Reshaping a helical minibinder against a DUF1902 protein

The starting design is an 80-residue minibinder that sets its first and third helices against a DUF1902 domain-containing protein from the Bacteroidota/Chlorobiota group. All structures and effects here are computed, and none has been confirmed by experiment.

Target sequence: MTITGTVVYNDFEGGFWGIVADDGQALRPLDGLPEAVRKEGCRVETEVEPVQVLSFAMWGTPVKIHAIRPAEPGTGAGESKA

Starting design: SFSPEERKEMKELQKIVGRYVDELLEAAENRDVESFKKTLSELVNVFDKIEKEKPKIGRFFASNIKRIRRQLEMILELLQ

Predicted structure:
Amino acid sequence: MTITGTVVYNDFEGGFWGIVADDGQALRPLDGLPEAVRKEGCRVETEVEPVQVLSFAMWGTPVKIHAIRPAEPGTGAGESKA
Amino acid sequence: SFSPEERKEMKELQKIVGRYVDELLEAAENRDVESFKKTLSELVNVFDKIEKEKPKIGRFFASNIKRIRRQLEMILELLQ
């Protein structure tokens, strides 16, 4: 499915990049994120697939990223809260 | 939103869980069922305590805690 969200960096567990979807859902990419979007607060449009894999992360639902790109501000359901 | 004290507590919880998971995965790799069972019981107690005593933090991590428990119980089943 295609969603809009905001890239976040978490410095827990050795550091990782994730996405907070506009609906508030935390997404944990299995293979990380491409460098082009590795920026805290980067708005993205992404095709994600929730996957049934072993994950012991305390943050985010494991997803496979099929495509991801920077998005225009205001794409999606509304304003994000920090 | 979480206060500075709550965020510190959340980071500590993540560290504790990470340590337990590392130990559990090592026990599984070594096929050490007894160590796995003991350590899993300790981790479950940590999760139960957070959900009981810190429900705001517990709710924030609820889906991830549930996933972790299910997966570790599945690994235990495979070891036995």

The binder mainly holds a target loop running from Val53 to Gly60, where Phe56, Met58 and Trp59 offer hydrophobic side chains. Its Asn64 and Gln71 hydrogen-bond to that loop's backbone, while its first helix also meets target Phe12 on another loop. Each variant is built on, and compared with, the best design so far, called the template.

Do glutamate in place of Leu13, glutamine in place of Phe61 and leucine in place of Gln71 compromise recognition? Binder Leu13 and Phe61 lie against target Met58, and Gln71 touches target Leu54 and bonds to the Ser55 backbone. Prediction: yes, severely. No reliable bound arrangement emerges. Polar groups probably make poor neighbors for Met58, and leucine cannot supply the hydrogen bond, but these effects cannot be separated.

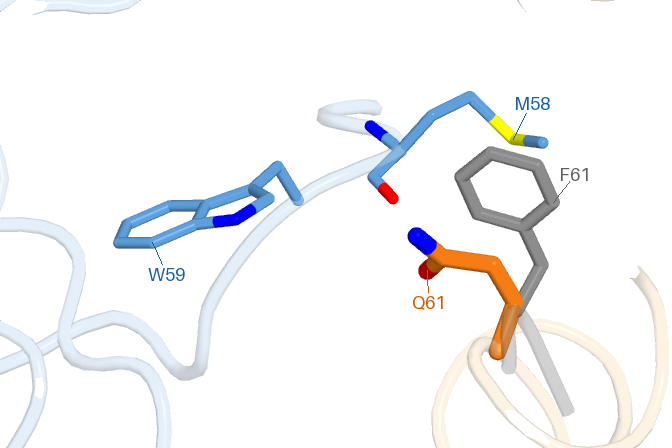
Glutamine in place of Phe61, overlaid on the template's pose near target Met58 and Trp59, with the old side chain gray, the new one orange and target residues blue. These views use one predicted model apiece and draw its polar contacts as dashes; only those that persist from model to model count as bonds in the text.

Can a variant with phenylalanine in place of Lys11, arginine in place of Phe47 and leucine in place of Gln71 out-bind the template? Binder Lys11 rests on target Phe12, Phe47 has no lasting target contact, and Gln71 meets target Leu54 and Ser55. Prediction: no, it falls far short. Again the binder cannot be placed with confidence. Leu71 is a shared suspect, though replacing an aromatic ring with a charge in the second helix could also unsettle the fold.

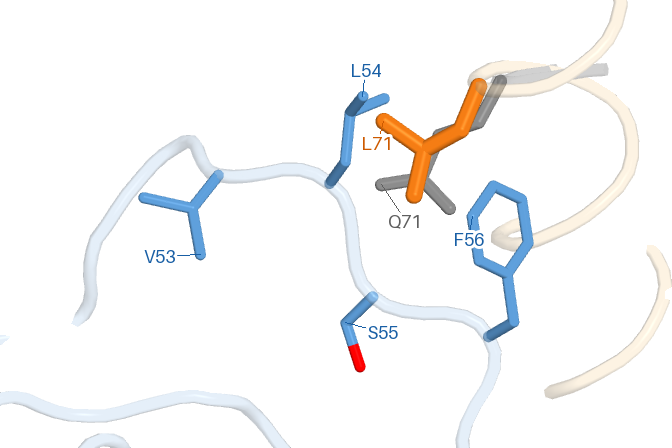
Leucine in place of Gln71, overlaid on the template's pose beside target Leu54, Ser55 and Phe56.

What's the binding outcome of alanine in place of Gln14? This binder glutamine touches both Phe12 and Met58 of the target. Prediction: a large improvement, and the variant becomes the template. Ala14 keeps the Phe12 contact and gives up Met58. Elsewhere, binder Ile68 also leaves Met58, and Arg67 gains a hydrogen bond to the target's Gly60 backbone. A methyl group probably fits this hydrophobic spot better than a long polar side chain, letting the helices settle more comfortably.

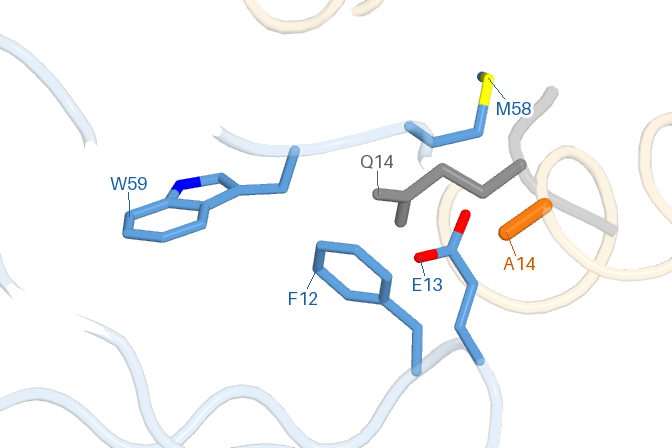
Alanine in place of Gln14, with target Phe12, Glu13, Met58 and Trp59.

Is a variant with glutamate in place of Gln71 worse at binding? The glutamine leans on target Leu54 and bonds to the Ser55 backbone. Prediction: no, it is about equivalent, so the template stays. Glu71 contacts Leu54 and Phe56 without the hydrogen bond, and a salt bridge between binder Lys11 and target Asp11 disappears. Neither bond seems essential, at least with a side chain so close to glutamine in shape.

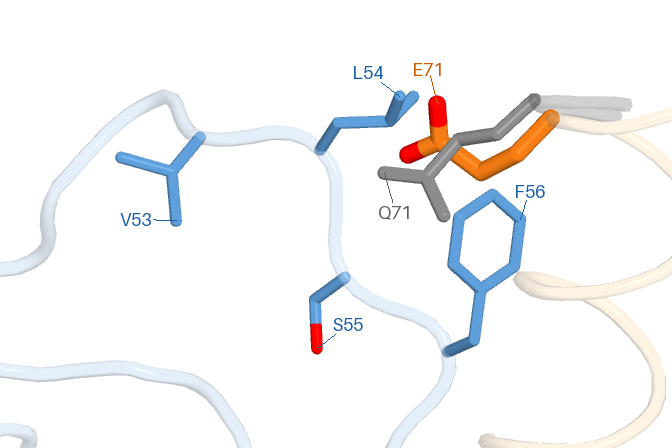
Glutamate in place of Gln71, with target Leu54, Ser55 and Phe56.

Would leucine in place of Ala14, arginine in place of Lys52 and lysine in place of Arg69 strengthen the grip? Of the three, only Ala14 holds a target contact, with Phe12. Prediction: no, the grip weakens greatly. Leu14 reaches both Phe12 and Met58, and binder Met10, Ile65 and Ile68 gain contacts. However, binder Phe61 loses target Phe12, Lys11 stops packing against target Asp11, and Arg67 loses its backbone bond. Since the other two swaps are conservative, bulk at position 14 is the likeliest cause.

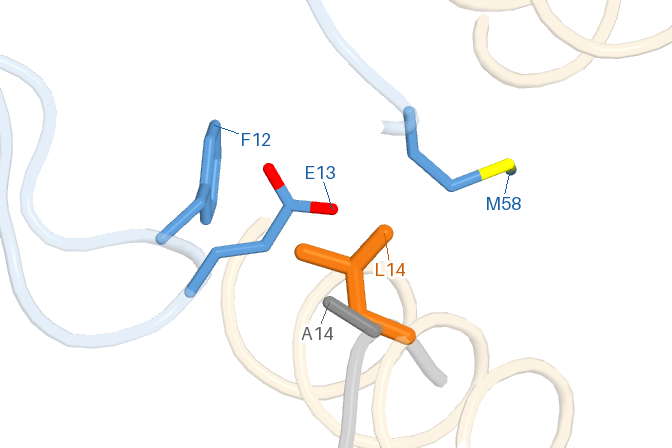
Leucine in place of Ala14, with target Phe12, Glu13 and Met58.

Is a variant with isoleucine in place of Leu25 a stronger binder? The leucine sits against target Phe56. Prediction: no, it binds about as well, and the template is unchanged. Ile25 meets the same ring, suggesting that either branched hydrocarbon can cover it.

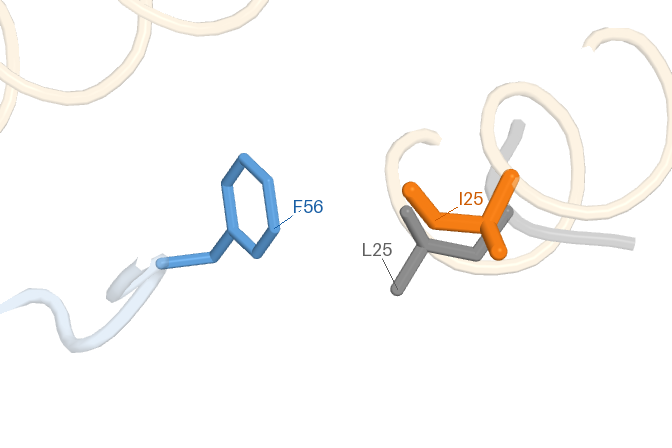
Isoleucine in place of Leu25, beside target Phe56.

Does glutamine in place of Met74 compromise recognition? The methionine only grazes target Leu54. Prediction: no, recognition is essentially unaffected, and the template stands. Gln74 makes no persistent contact, so that glancing touch probably contributes little.

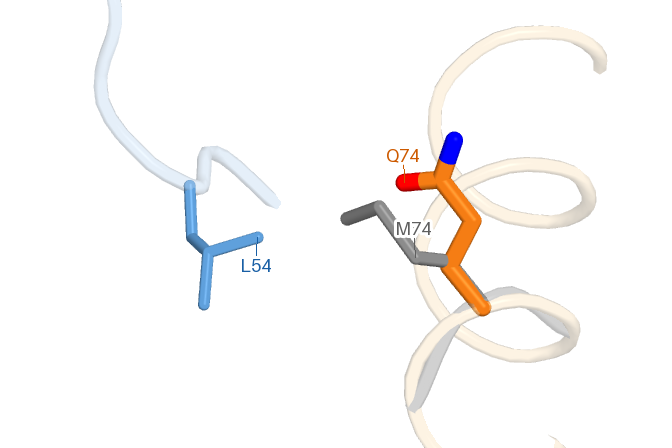
Glutamine in place of Met74, near target Leu54.

Can a variant with threonine in place of Lys11, methionine in place of Phe61 and leucine in place of Ile68 out-bind the template? Binder Lys11 pairs with target Asp11 and touches Phe12, Phe61 spans target Phe12 and Met58, and Ile68 meets Phe56. Prediction: no, it falls well behind. No dependable pose is found. The two hydrophobic swaps look mild, but changing shape at several contact points together may be more than the interface can absorb.

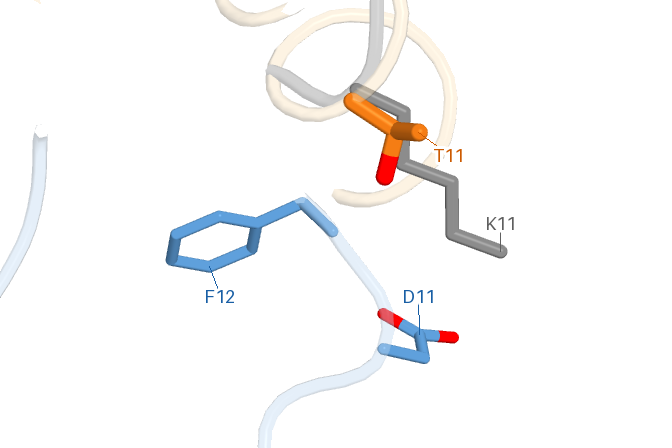
Threonine in place of Lys11, overlaid on the template's pose near target Asp11 and Phe12.

What's the binding outcome of methionine in place of Phe60, tyrosine in place of Phe61 and methionine in place of Ile68? These third-helix residues cover target Trp59, Phe12 with Met58, and Phe56, respectively. Prediction: a large reduction. Met60 leaves Trp59 and just brushes target Ala26, Tyr61 keeps only Met58, and Met68 touches Phe56 and Met58. Binder Leu13 also loses Met58, and Arg67 its backbone bond. Lost packing against the target's aromatic rings is a plausible cause, although no mutation is isolated.

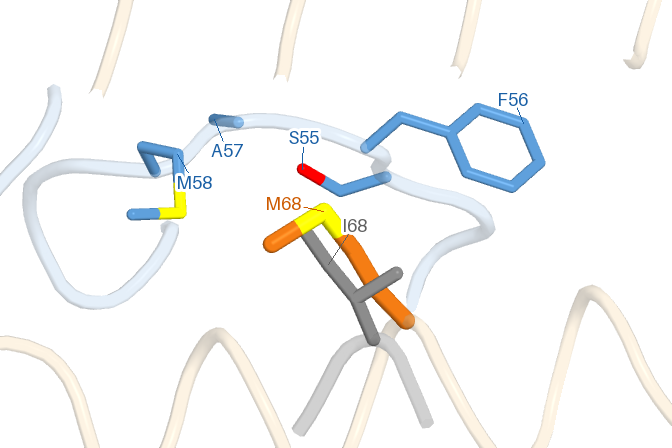
Methionine in place of Ile68, with target Phe56, Ala57 and Met58.

Is a variant with glutamate in place of Ala14 and lysine in place of Leu25 worse at binding? The original residues touch target Phe12 and Phe56, respectively. Prediction: yes, much worse. Glu14 contacts Phe12 and Met58 but also comes up against target Glu13, bringing negative charges together. Lys25 still reaches Phe56, now placing a charge near a hydrophobic ring. Either mismatch could account for the drop.

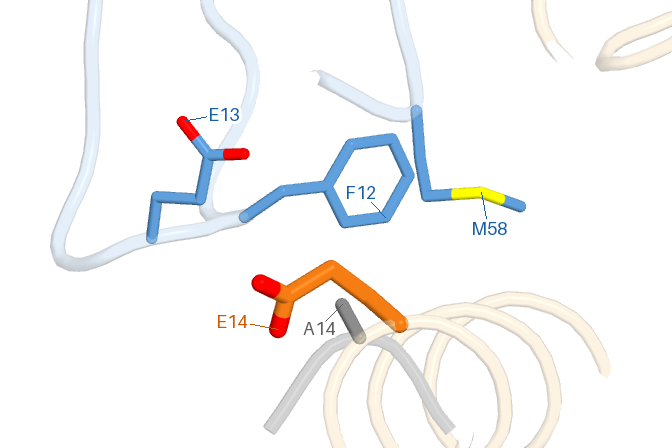
Glutamate in place of Ala14, with target Phe12, Glu13 and Met58.

Would methionine in place of Val21, tryptophan in place of Asn64 and leucine in place of Gln71 strengthen the grip? Binder Val21 touches target Phe56, and Gln71 meets Leu54 and Ser55. Asn64 nestles against target Met58 and Trp59 while bonding to the backbone of Ala57 and Gly60. Prediction: no, it weakens the grip sharply. The complex has no trustworthy pose. Tryptophan is probably too large to reproduce the small amide's bonds, but the other mutations may share the blame.

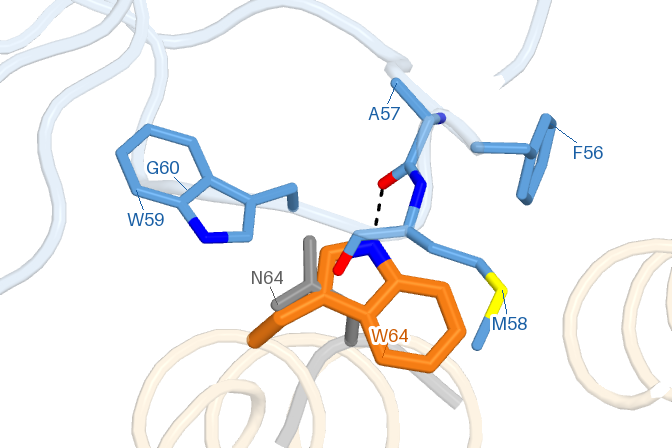
Tryptophan in place of Asn64, with the target loop from Phe56 to Gly60.

Is a variant with arginine in place of Gly18, phenylalanine in place of Leu40 and alanine in place of Lys66 a stronger binder? None of these positions keeps contact with the target. Prediction: yes, stronger, and all three mutations enter the template. The new residues make no regular contact either, so the interface does not explain the gain. Replacing glycine and adding alanine can both stabilize helices, which is one possibility.

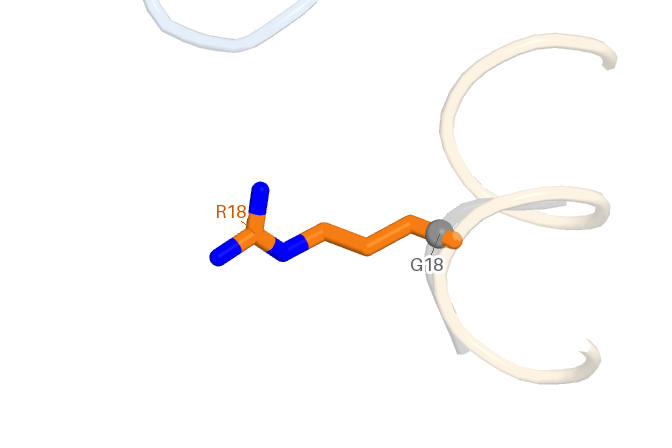
Arginine in place of Gly18, with no target residue near enough to show.

Do glutamine in place of Ala14 and lysine in place of Ala66 compromise recognition? Both restore starting residues, and only Ala14 touches the target, at Phe12. Prediction: yes, heavily. Gln14 contacts Met58 instead, as does binder Ile68, while Phe60 and Phe61 both lose target Phe12. This fits the idea that a long side chain at position 14 disturbs the packing around that ring, though Lys66 may contribute.

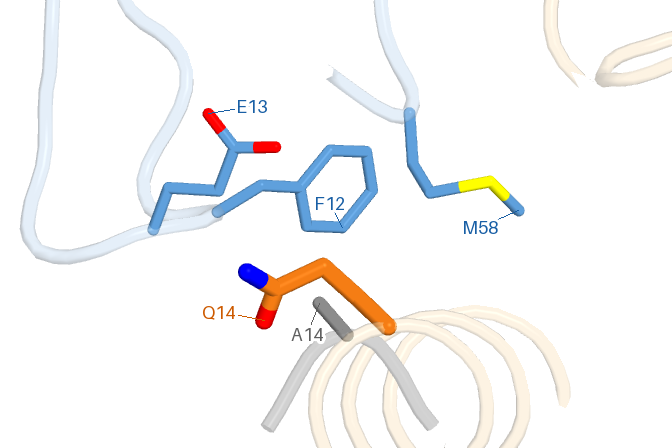
Glutamine in place of Ala14, with target Phe12, Glu13 and Met58.

Can a variant with valine in place of Ile50, arginine in place of Lys52 and alanine in place of Arg59 out-bind the template? None of the three engages the target. Prediction: no, it roughly ties, and the mutations are not kept. The replacements also stay clear of the target, which probably explains the tolerance.

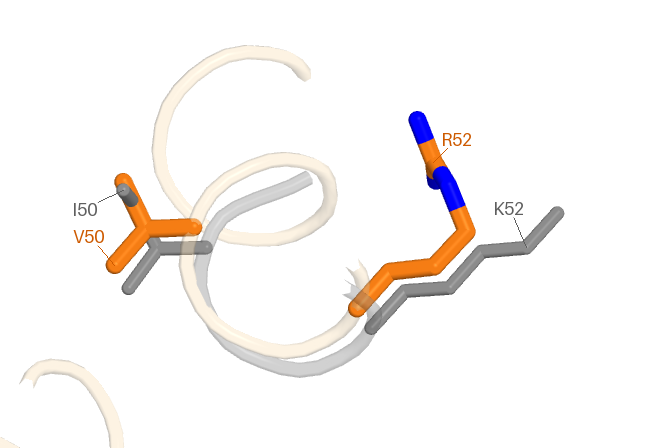
Valine in place of Ile50 and arginine in place of Lys52, with no target residue in range.

What's the binding outcome of phenylalanine in place of Leu13, leucine in place of Ala14 and glutamate in place of Ile16? Binder Leu13 touches target Met58, Ala14 touches Phe12, and Ile16 has no stable contact. Prediction: a steep reduction. Phe13 and Leu14 both meet Met58, Leu14 retains Phe12, and binder Arg7 gains a salt bridge to target Asp11. Yet binder Val17 loses Met58, Phe61 loses Phe12, and Gln71 loses a contact with Phe56. The added bulk may displace neighbors that already fit well.

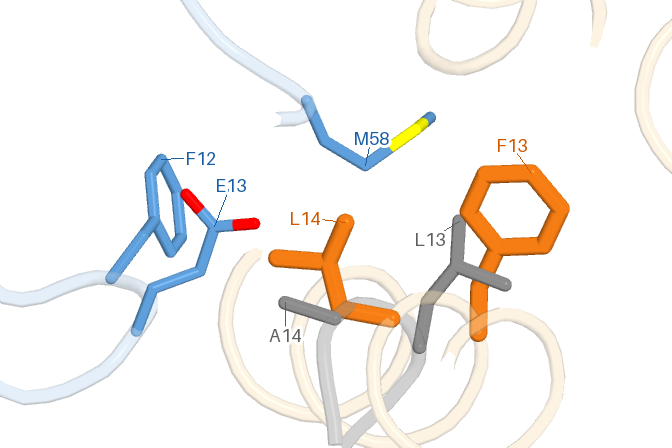
Leucine in place of Ala14 and phenylalanine in place of Leu13, with target Phe12, Glu13 and Met58.

Is a variant with lysine in place of Glu5 worse at binding? This glutamate, near the binder's N-terminus, has no consistent target partner. Prediction: no, it is about the same, and the template remains. Lys5 finds no partner either, so the charge here seems to matter little.

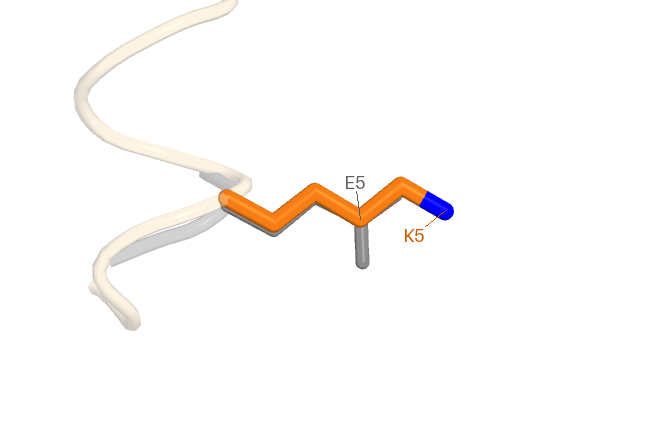
Lysine in place of Glu5, with no target residue close enough to draw.

Would isoleucine in place of Leu24 and proline in place of Ser63 strengthen the grip? They sit in the first and third helices, and neither holds on to the target. Prediction: yes, binding strengthens, and this becomes the template. The new residues make no steady contact themselves, but binder Arg67 gains a hydrogen bond to the target's Val53 backbone. Proline can bend a helix and might reposition Arg67, although the credit belongs to the pair.

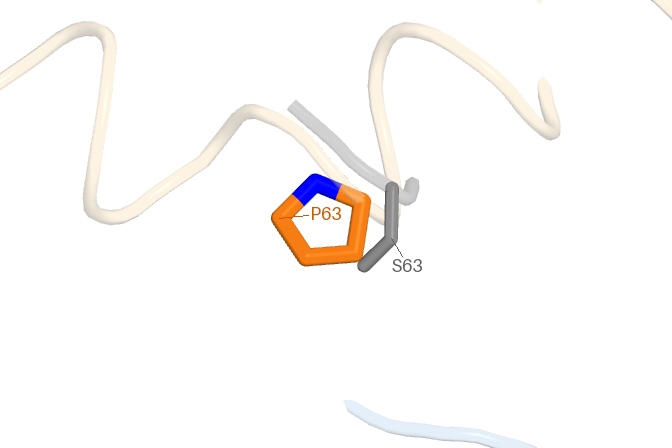
Proline in place of Ser63, with no target residue near enough to appear.

Is a variant with alanine in place of Arg7 and methionine in place of Leu13 a stronger binder? Binder Arg7 skims target Asp11, and Leu13 rests on Met58. Prediction: no, it's a weaker binder. Neither replacement keeps its contact, and binder Phe60 and Phe61 lose target Phe12. New contacts, including a salt bridge from binder Lys11 to target Asp11, apparently fail to make up for the lost hydrophobic packing.

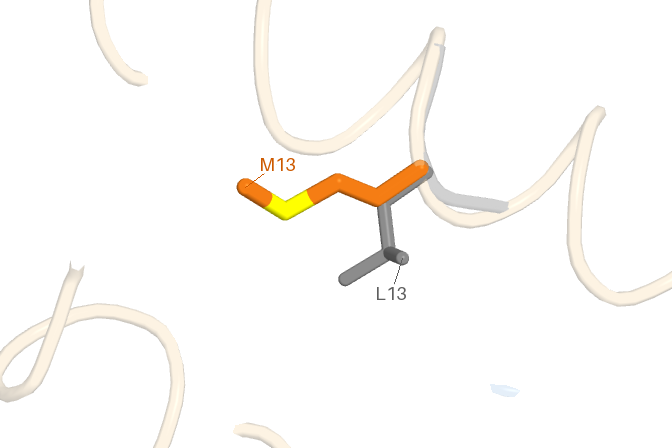
Methionine in place of Leu13, with the earlier binder overlaid on the new pose and no target residue close enough to draw.

The best design overall is the template that acquired Ile24 and Pro63, and it also carries Ala14, Arg18, Phe40 and Ala66. Its interface is modelled with confidence, and it is predicted to bind far better than the starting design.

Final design: SFSPEERKEMKELAKIVRRYVDEILEAAENRDVESFKKTFSELVNVFDKIEKEKPKIGRFFAPNIARIRRQLEMILELLQ

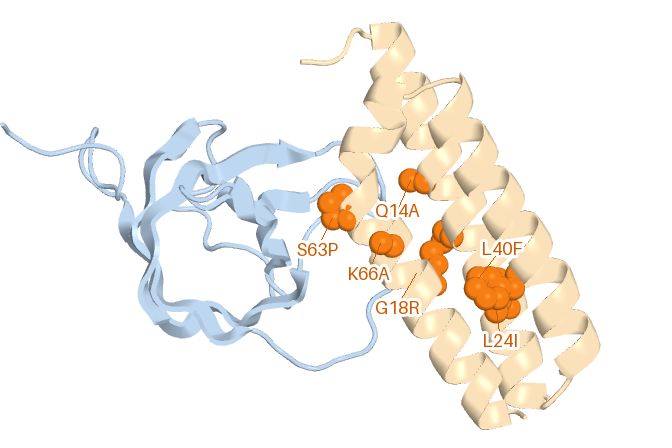
The whole final complex, with the target pale blue, the binder pale orange and side chains that differ from the start as orange spheres.

The predictions favor a closely fitted hydrophobic surface over target Phe12, Phe56, Met58 and Trp59. On the binder, that means aliphatic side chains at 21, 25, 68 and 72 around Phe56, Leu13 and Val17 against Met58, and phenylalanines at 60 and 61, which share Phe12 and cover Trp59 and Met58, respectively. The clearest preference is for a small residue at binder position 14: alanine gives a large predicted gain on its own, and every variant that enlarges it fares far worse.

Polar binder residues serve the loop's backbone, with Asn64 bonding to target Ala57 and Gly60, Arg67 to Val53, and Gln71 to Ser55. Glutamate is tolerated at 71, whereas leucine appears only in poorly ranked variants, always with other mutations. Combined changes also caution against bulk at 64, charges facing the hydrophobic patch and an acid beside target Glu13. Mutations outside the interface can help, but the predictions do not reward extra contacts or salt bridges that come at the expense of the packing around target Phe12 and Met58.